# Antibody swaps against a heavy-metal-associated domain

The target is a heavy-metal-associated domain-containing protein from Deinococci: MADATARVLMGVRGMDTPEARERVMATLRFVPGVMEVTPGDAGRVAVEYDAGEITAMDLIRALRKIGFLAGME

The starting antibody Fv, with each chain numbered sequentially, is: VH: QVQLVQSGAEVKKPGASVKVSCKASGYIKGKNEYNWMRQAPGQGLEWMGWISASEGFEKYADKFQGRVTFTLDTSISTAYMELSRLRSDDTAVYYCARQEGSYNRFEYWGQGTLVTVSS VL: DVVMTQSPLSLPVTLGQPASISCRSSQSTDDYVVIVEHHWYLQKPGQSPQLLIYKTSNRASGVPDRFSGSGSGTDFTLKISRVEAEDVGVYYCMQINEYLTTFGQGTKLEIK

Co-folded model of the target and the binder:
């Protein structure tokens, strides 16, 4: 019924070039349930998502598929 | 309840530019990005690209790279598409569209803007 | 790049009869493309396109159950069990991933 909006700050290993950052952000933004992706401090991204549809683990899995290791903070 | 309202029809000469606006009215929860399509008379839909709000991310289809620019004014919930160096084969109805919620399908479409390019 | 090929491009149907439209993706897979979705849109005469079927087989809100979608891999089908006058228009399949959106050429459905 009501949206279950959640936000997580993720630390992403290997996101140290503009190209890598673009890949990470494009992948996360396209995950169904993700509403917004915002750059954080070096190596981090903030993700706003619908927790009624997906979990933060779904985000981690998506990044693993493109070769990035990530964790929640 | 969500509506995308586009600017009115335009007639342009070859070599000119056109800027089409797309204003969102009503509340849209989810992805804050706009996709642009066009449809030449008697032809199918053609994707031109997208722009995301606050992060400045945009993607242009290869065919339009270098001639199209997308911009946003989030303060008035309005997206813009500007196409430059117009040719007669740019005559088309131009559409904006947005996703439903956080999903990857276009639920909300503008009414279309006819742009006619003729000498 | 992805090419979506629809068949047929013109579909005259007798009122009340079934209709079937197929769509095939050329399937260009980049190693970093994670999610690919397929949708169907209907553009009724004089109107903007409207979402009909999303994620291959799910009817959009308000879409009658005489419409169904199916498919997997590169081959997708839209079926109408009994065509009604309001079903006239152009049907588009669409593939979307995190970088590109591609429409099929469209199938014009008409009552003969």
């Amino acid at each position: 019924m009501a949206d279950a909006t959640a936000r997580v700050l993720m630390g992403v290993r290997g996101m140290d070039t503009p190209e890598a950052r673009e890949r990470v952000m494009a992948t996360l933004r396209f995950v169904p349930g993700v509403m917004e992706v915002t750059p954080g401090d070096a190596g981090r991204v903030a993700v706003e998502y619908d927790a009624g549809e997906i979990t933060a683990m779904d985000l981690i899995r998506a990044l693993r598929k493109i070769g990035f290791l990530a964790g929640m903070e | 309840q969500v509506q995308l309202v586009q600017s009115g029809a335009e007639v342009k000469k070859p070599g000119a530019s056109v800027k089409v606006s797309c204003k969102a009215s009503g509340y849209i929860k989810g992805k804050n990005e706009y996709n642009w399509m066009r449809q030449a008379p008697g032809q199918g839909l053609e994707w031109m690209g997208w722009i995301s709000a606050s992060e400045g991310f945009e993607k242009y289809a290869d065919k339009f790279q270098g001639r199209v620019t997308f911009t946003l004014d989030t303060s008035i919930s309005t997206a813009y598409m500007e196409l430059s160096r117009l040719r007669s084969d740019d005559t088309a109805v131009y559409y904006c569209a947005r996703q439903e919620g956080s999903y990857n399908r276009f639920e909300y479409w503008g009414q279309g803007t006819l742009v006619t390019v003729s000498s | 790049d992805v090419v979506m090929t629809q068949s047929p491009l013109s579909l005259p149907v007798t009122l009340g009869q079934p209709a079937s439209i197929s769509c095939r993706s050329s399937q260009s897979t980049d190693d970093y493309v994670v999610i690919v979705e397929h949708h169907w849109y209907l553009q009724k005469p004089g109107q903007s396109p409207q979402l009909l079927i999303y994620k291959t087989s799910n009817r959009a809100s308000g879409v009658p159950d005489r419409f169904s979608g199916s498919g997997s891999g590169t081959d997708f089908t839209l079926k109408i069990s009994r065509v009604e006058a309001e079903d006239v228009g152009v049907y588009y399949c669409m593939q979307i991933n995190e970088y590109l959106t591609t429409f099929g050429q469209g199938t014009k459905l008409e009552i003969k």

All structures and effects on binding described here come from computation, not experiment.

## Round 1

What does heavy-chain S52D, in CDR-H2, do to the starting design?

The swap is predicted to be damaging. The serine hydrogen-bonds to target R29, and although aspartate seems a natural partner for arginine, the variant cannot be placed reliably on the target. The starting design remains the running best.

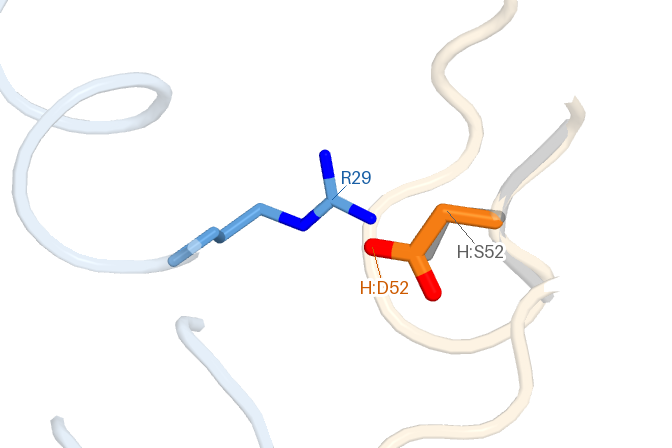
Heavy-chain S52D is overlaid on the earlier complex near target R29, with the old side chain gray, the new one orange and target residues blue. Only one of the repeated predictions is pictured each time, with dashes for its possible hydrogen bonds; the description keeps to bonds found in a majority of the models.

## Round 2

How does heavy-chain G30F, in CDR-H1, fare?

Predicted binding is weaker, so glycine stays. It only grazes target M35, and the variant yields no dependable binding geometry. The loop may need glycine's flexibility or lack room for a ring.

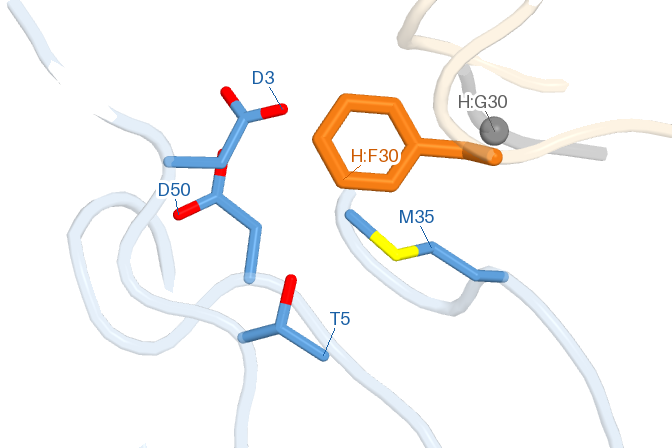
Heavy-chain G30F is overlaid on the earlier complex near target D3, T5, M35 and D50.

## Round 3

What follows from light-chain I96V, in CDR-L3?

The modelled interface deteriorates, and the swap is dropped. Isoleucine rests against F30 on a target helix. Valine, one carbon smaller, may cover that ring less well, though the variant's placement is too uncertain to tell.

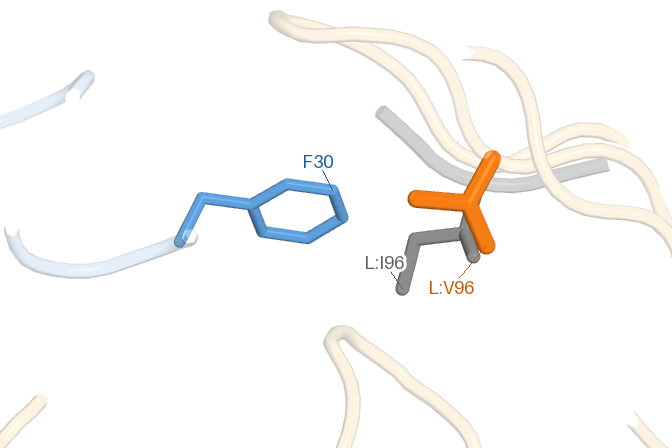
Light-chain I96V is overlaid on the earlier complex beside target F30.

## Round 4

How does light-chain E98P, also in CDR-L3, affect binding?

It is expected to enhance affinity and joins the running best. Like the glutamate, proline lies against target A26 and F30. Elsewhere, light-chain E37 gains contact with target F30, while hydrogen bonds disappear from heavy-chain K29, S52 and S102 to target T5, R29 and the G33 backbone, respectively. Proline plausibly suits this nonpolar patch by removing a charge while constraining the loop.

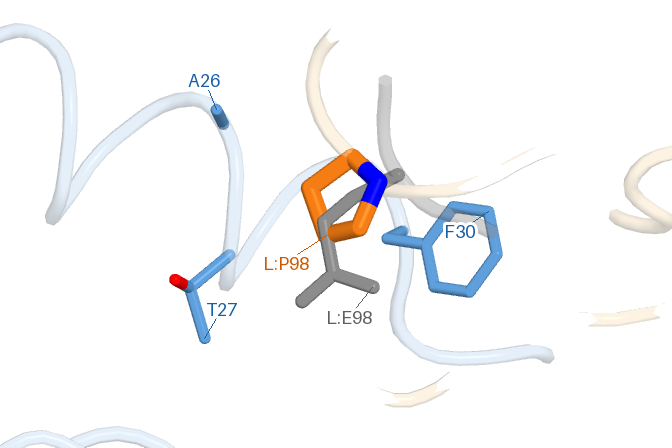
Light-chain E98P is shown with target A26, T27 and F30.

## Round 5

What happens when that position changes again, with light-chain P98V?

Predicted binding is far weaker, so proline is kept. Its fit against target A26 and F30 gives way to a complex that cannot be modelled with confidence. Valine is nonpolar too, which suggests that removing the charge is not enough and shape matters.

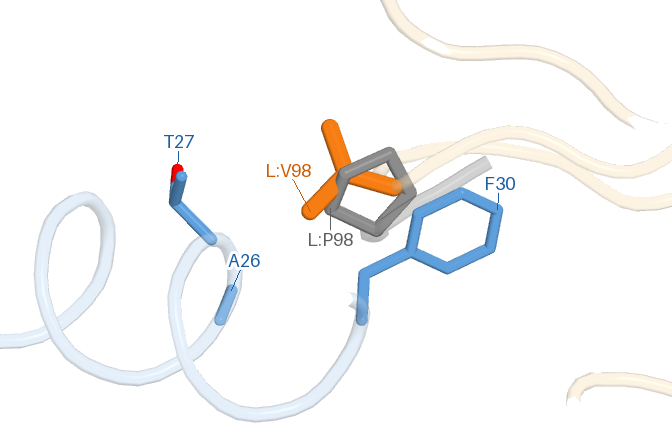
Light-chain P98V is shown with target A26, T27 and F30.

## Round 6

What comes of adding a hydroxyl through heavy-chain F57Y, in CDR-H2?

The swap is predicted to be tolerated, without a gain, and is not kept. Phenylalanine touches target M25 and P39, whereas tyrosine leans on target R29, apparently an even trade.

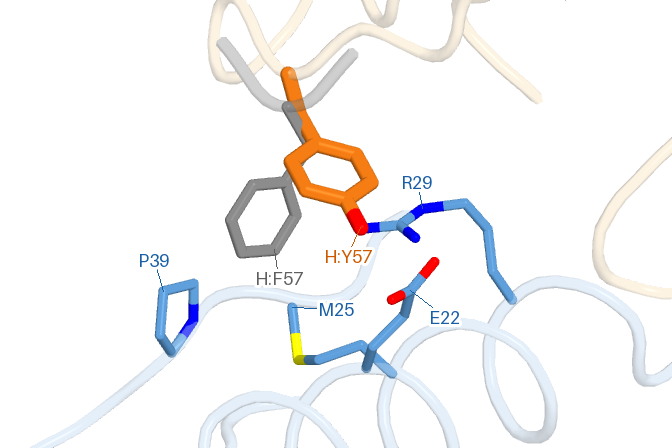
Heavy-chain F57Y appears with target E22, M25, R29 and P39.

## Round 7

How does the interface respond to heavy-chain E55W, in CDR-H2?

The modelled interface improves, making this the running best. Glutamate contacts only target P39, while tryptophan also reaches M25 and A26 on the target helix. Heavy-chain F57 loses target M25, and light-chain V34 picks up target I66. The broad ring probably covers this nonpolar surface better than a carboxylate can.

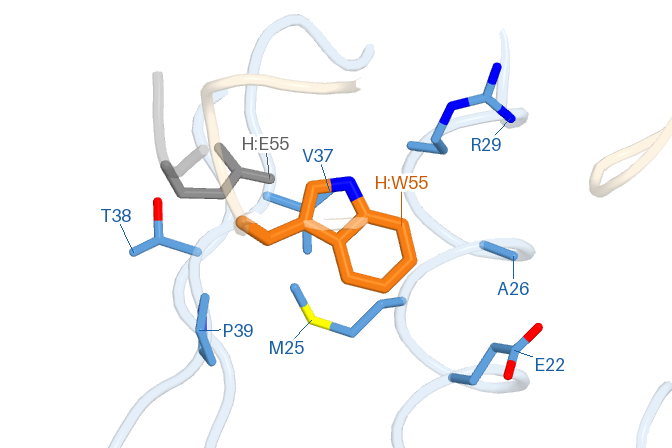
Heavy-chain E55W appears among target E22, M25, A26, R29, V37, T38 and P39.

## Round 8

What is the effect of light-chain E37F, in CDR-L1?

It is expected to reduce affinity, so glutamate stays. Phenylalanine keeps the contact with target F30 and adds target P32, but CDR-H3 contacts rearrange. Heavy-chain S102 and Y103 also meet target P32, and that serine gains a hydrogen bond to target E53 while leaving target G33. Heavy-chain N104 loses its hydrogen bond to the target F30 backbone, a loss that may outweigh the additions.

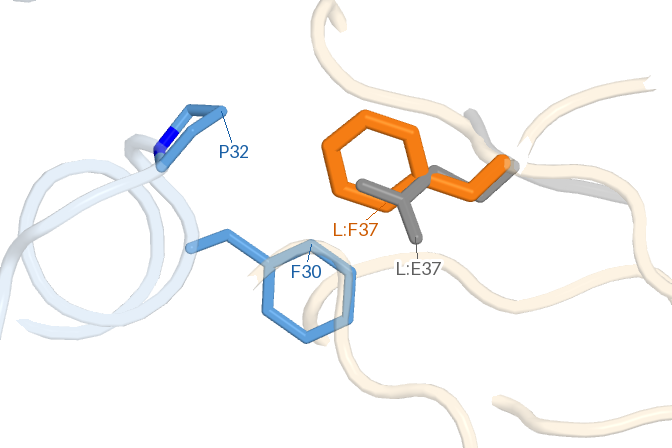
Light-chain E37F is drawn beside target F30 and P32.

## Round 9

What does a negative charge do next door, with light-chain V36E?

Predicted binding is about the same, and the running best stands. Both side chains merely brush target F30, which may explain the indifference. A salt bridge appears between light-chain D30 and target R23 without evident benefit.

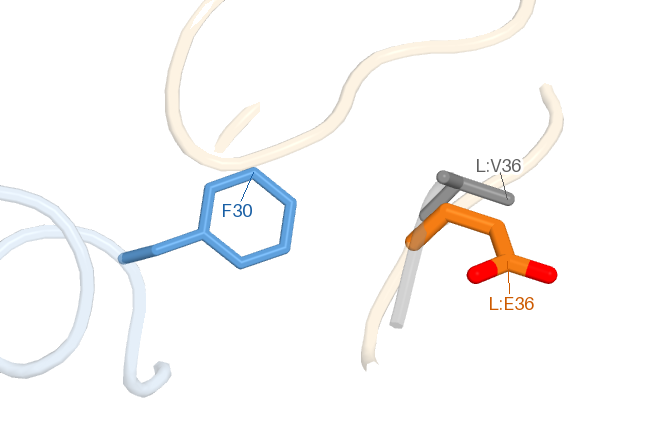
Light-chain V36E is drawn beside target F30.

## Round 10

How does light-chain V34W, in CDR-L1, turn out?

The modelled interface deteriorates sharply, and valine is retained. Valine touches target I66, but tryptophan finds no lasting partner and the antibody shifts. Heavy-chain S54 loses its hydrogen bond to target E36, heavy-chain W55 leaves target M25, and light-chain Y32 leaves target R23. The ring is probably too bulky for the original arrangement.

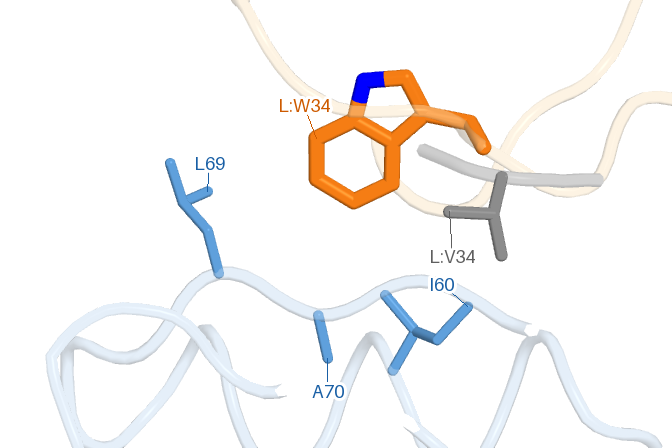
Light-chain V34W is shown near target I60, L69 and A70, with the old binder overlaid on the new complex.

## Round 11

What does heavy-chain F57Y do in the present running best?

Here it is predicted to be advantageous and is carried forward. The phenylalanine now sits against target E22, and tyrosine keeps that contact while adding a hydrogen bond. Heavy-chain W55 also reaches target E22, and heavy-chain S54 moves its hydrogen bond from target E36 to the target V37 backbone. Only heavy-chain E55W separates this background from that of round 6, so the tryptophan likely positions the ring where a hydroxyl is useful.

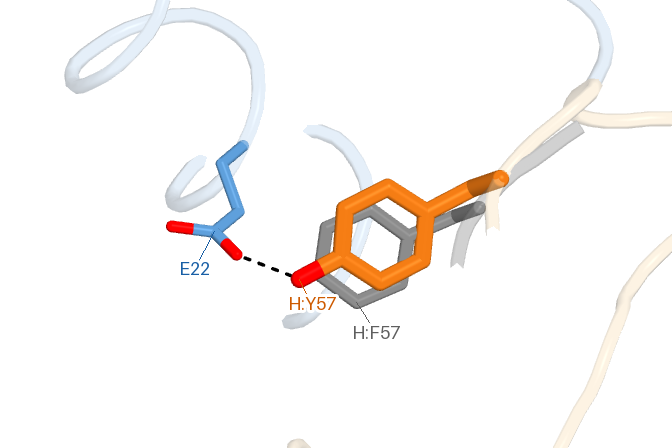
Heavy-chain F57Y appears beside target E22.

## Round 12

How does heavy-chain S52D fare among its changed neighbors?

Predicted binding is much weaker, and the swap is discarded. The serine now has no persistent target contact, while aspartate forms a salt bridge with target R29. However, the antibody shifts: heavy-chain E33 no longer nestles against that arginine, and heavy-chain K31 and S54 lose hydrogen bonds to the target backbone at V34 and V37. The new charge pair seems to cost more than it contributes.

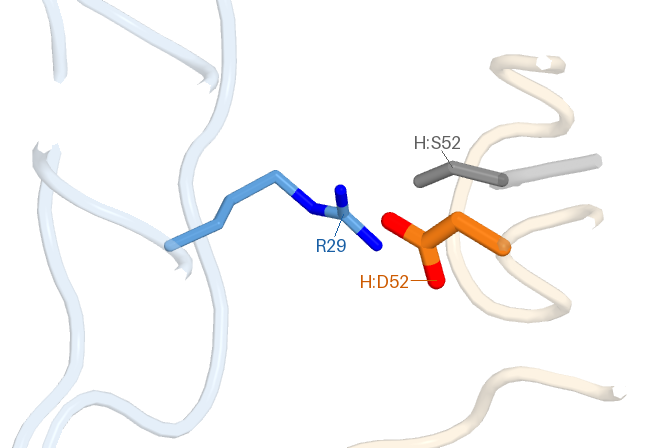
Heavy-chain S52D appears beside target R29.

## Round 13

What results from heavy-chain S54N, in CDR-H2?

Expected affinity hardly changes, so serine remains. Both residues lie against target E36, but asparagine hydrogen-bonds to it instead of the target V37 backbone. One polar link appears to substitute for the other.

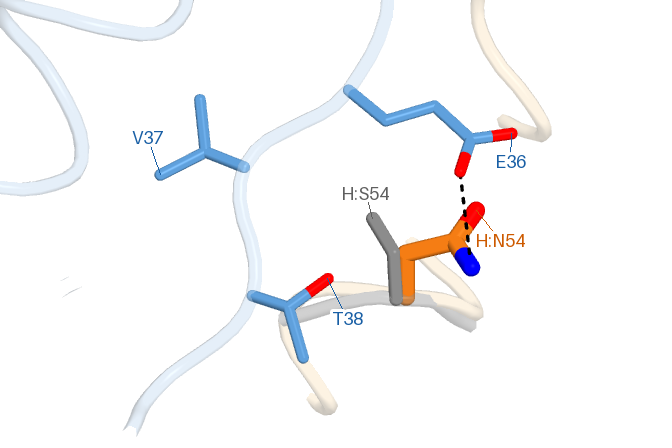
Heavy-chain S54N is shown with target E36, V37 and T38.

## Round 14

Where does light-chain P98I leave the design?

It is predicted to be tolerated, but does not displace the running best. Isoleucine preserves the contacts with target A26 and F30. The hydrogen bond that proline's backbone now makes to target R29 is lost, while heavy-chain K29 regains one to target T5. These contacts do not explain why isoleucine fares so differently from valine, though the heavy chain has changed since round 5.

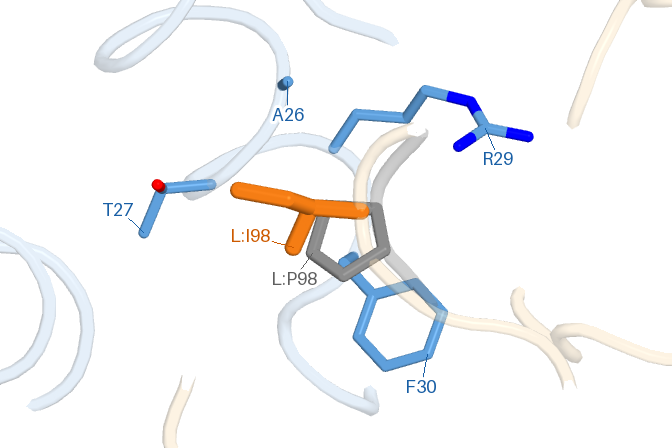
Light-chain P98I is shown with target A26, T27, R29 and F30.

## Round 15

What does an extra methyl group do in heavy-chain S54T?

The modelled interface holds about level, and serine is kept. Threonine still touches target E36 but lacks the hydrogen bond to the target V37 backbone, suggesting that this bond alone is dispensable.

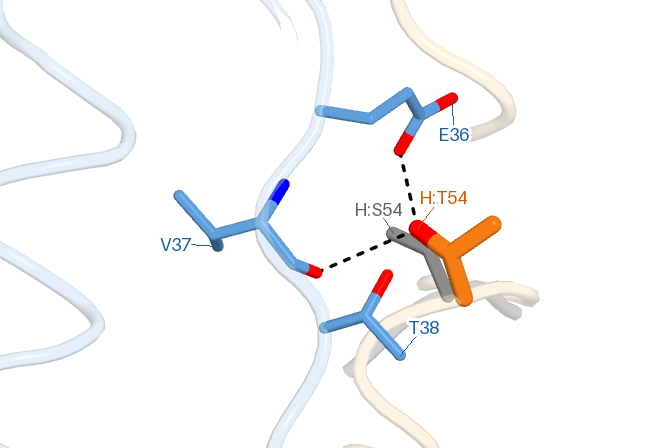
Heavy-chain S54T is shown with target E36, V37 and T38.

## What this target wants

The overall best design combines light-chain E98P with heavy-chain E55W and F57Y. Its predicted binding is far stronger than the starting design's, with moderate confidence in the modelled interface.

Its sequence is: VH: QVQLVQSGAEVKKPGASVKVSCKASGYIKGKNEYNWMRQAPGQGLEWMGWISASWGYEKYADKFQGRVTFTLDTSISTAYMELSRLRSDDTAVYYCARQEGSYNRFEYWGQGTLVTVSS VL: DVVMTQSPLSLPVTLGQPASISCRSSQSTDDYVVIVEHHWYLQKPGQSPQLLIYKTSNRASGVPDRFSGSGSGTDFTLKISRVEAEDVGVYYCMQINPYLTTFGQGTKLEIK

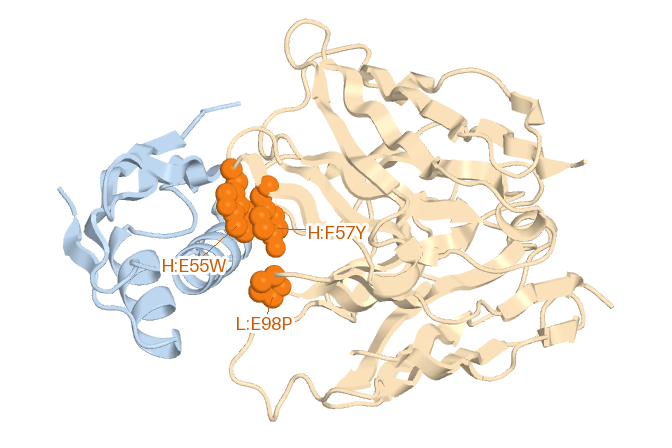
The whole final complex shows the target in pale blue and the binder in pale orange, with side chains that differ from the start as orange spheres.

The predictions favor covering the target helix from E22 to F30. In the heavy chain, that means tryptophan at 55 over target M25 and A26, together with tyrosine at 57 hydrogen-bonding to target E22. In the light chain, it means isoleucine at 96 against target F30 and proline at 98 over target A26 and F30, with isoleucine also tolerated at 98 in the final background.

Polar contacts frame this patch in the favored model. Heavy-chain E33 pairs with target R29, which also rests against heavy-chain W50, while heavy-chain K31 and N104 hydrogen-bond to the target backbone. These antibody positions are never swapped, so their importance is inferred. Heavy-chain 54 accepts serine, asparagine or threonine.

The predictions disfavor aspartate at heavy-chain 52, valine at light-chain 96 or 98, and the large aromatics tried at heavy-chain 30 and light-chain 34 and 37. They favor added contact along the helix that leaves the antibody's overall placement intact.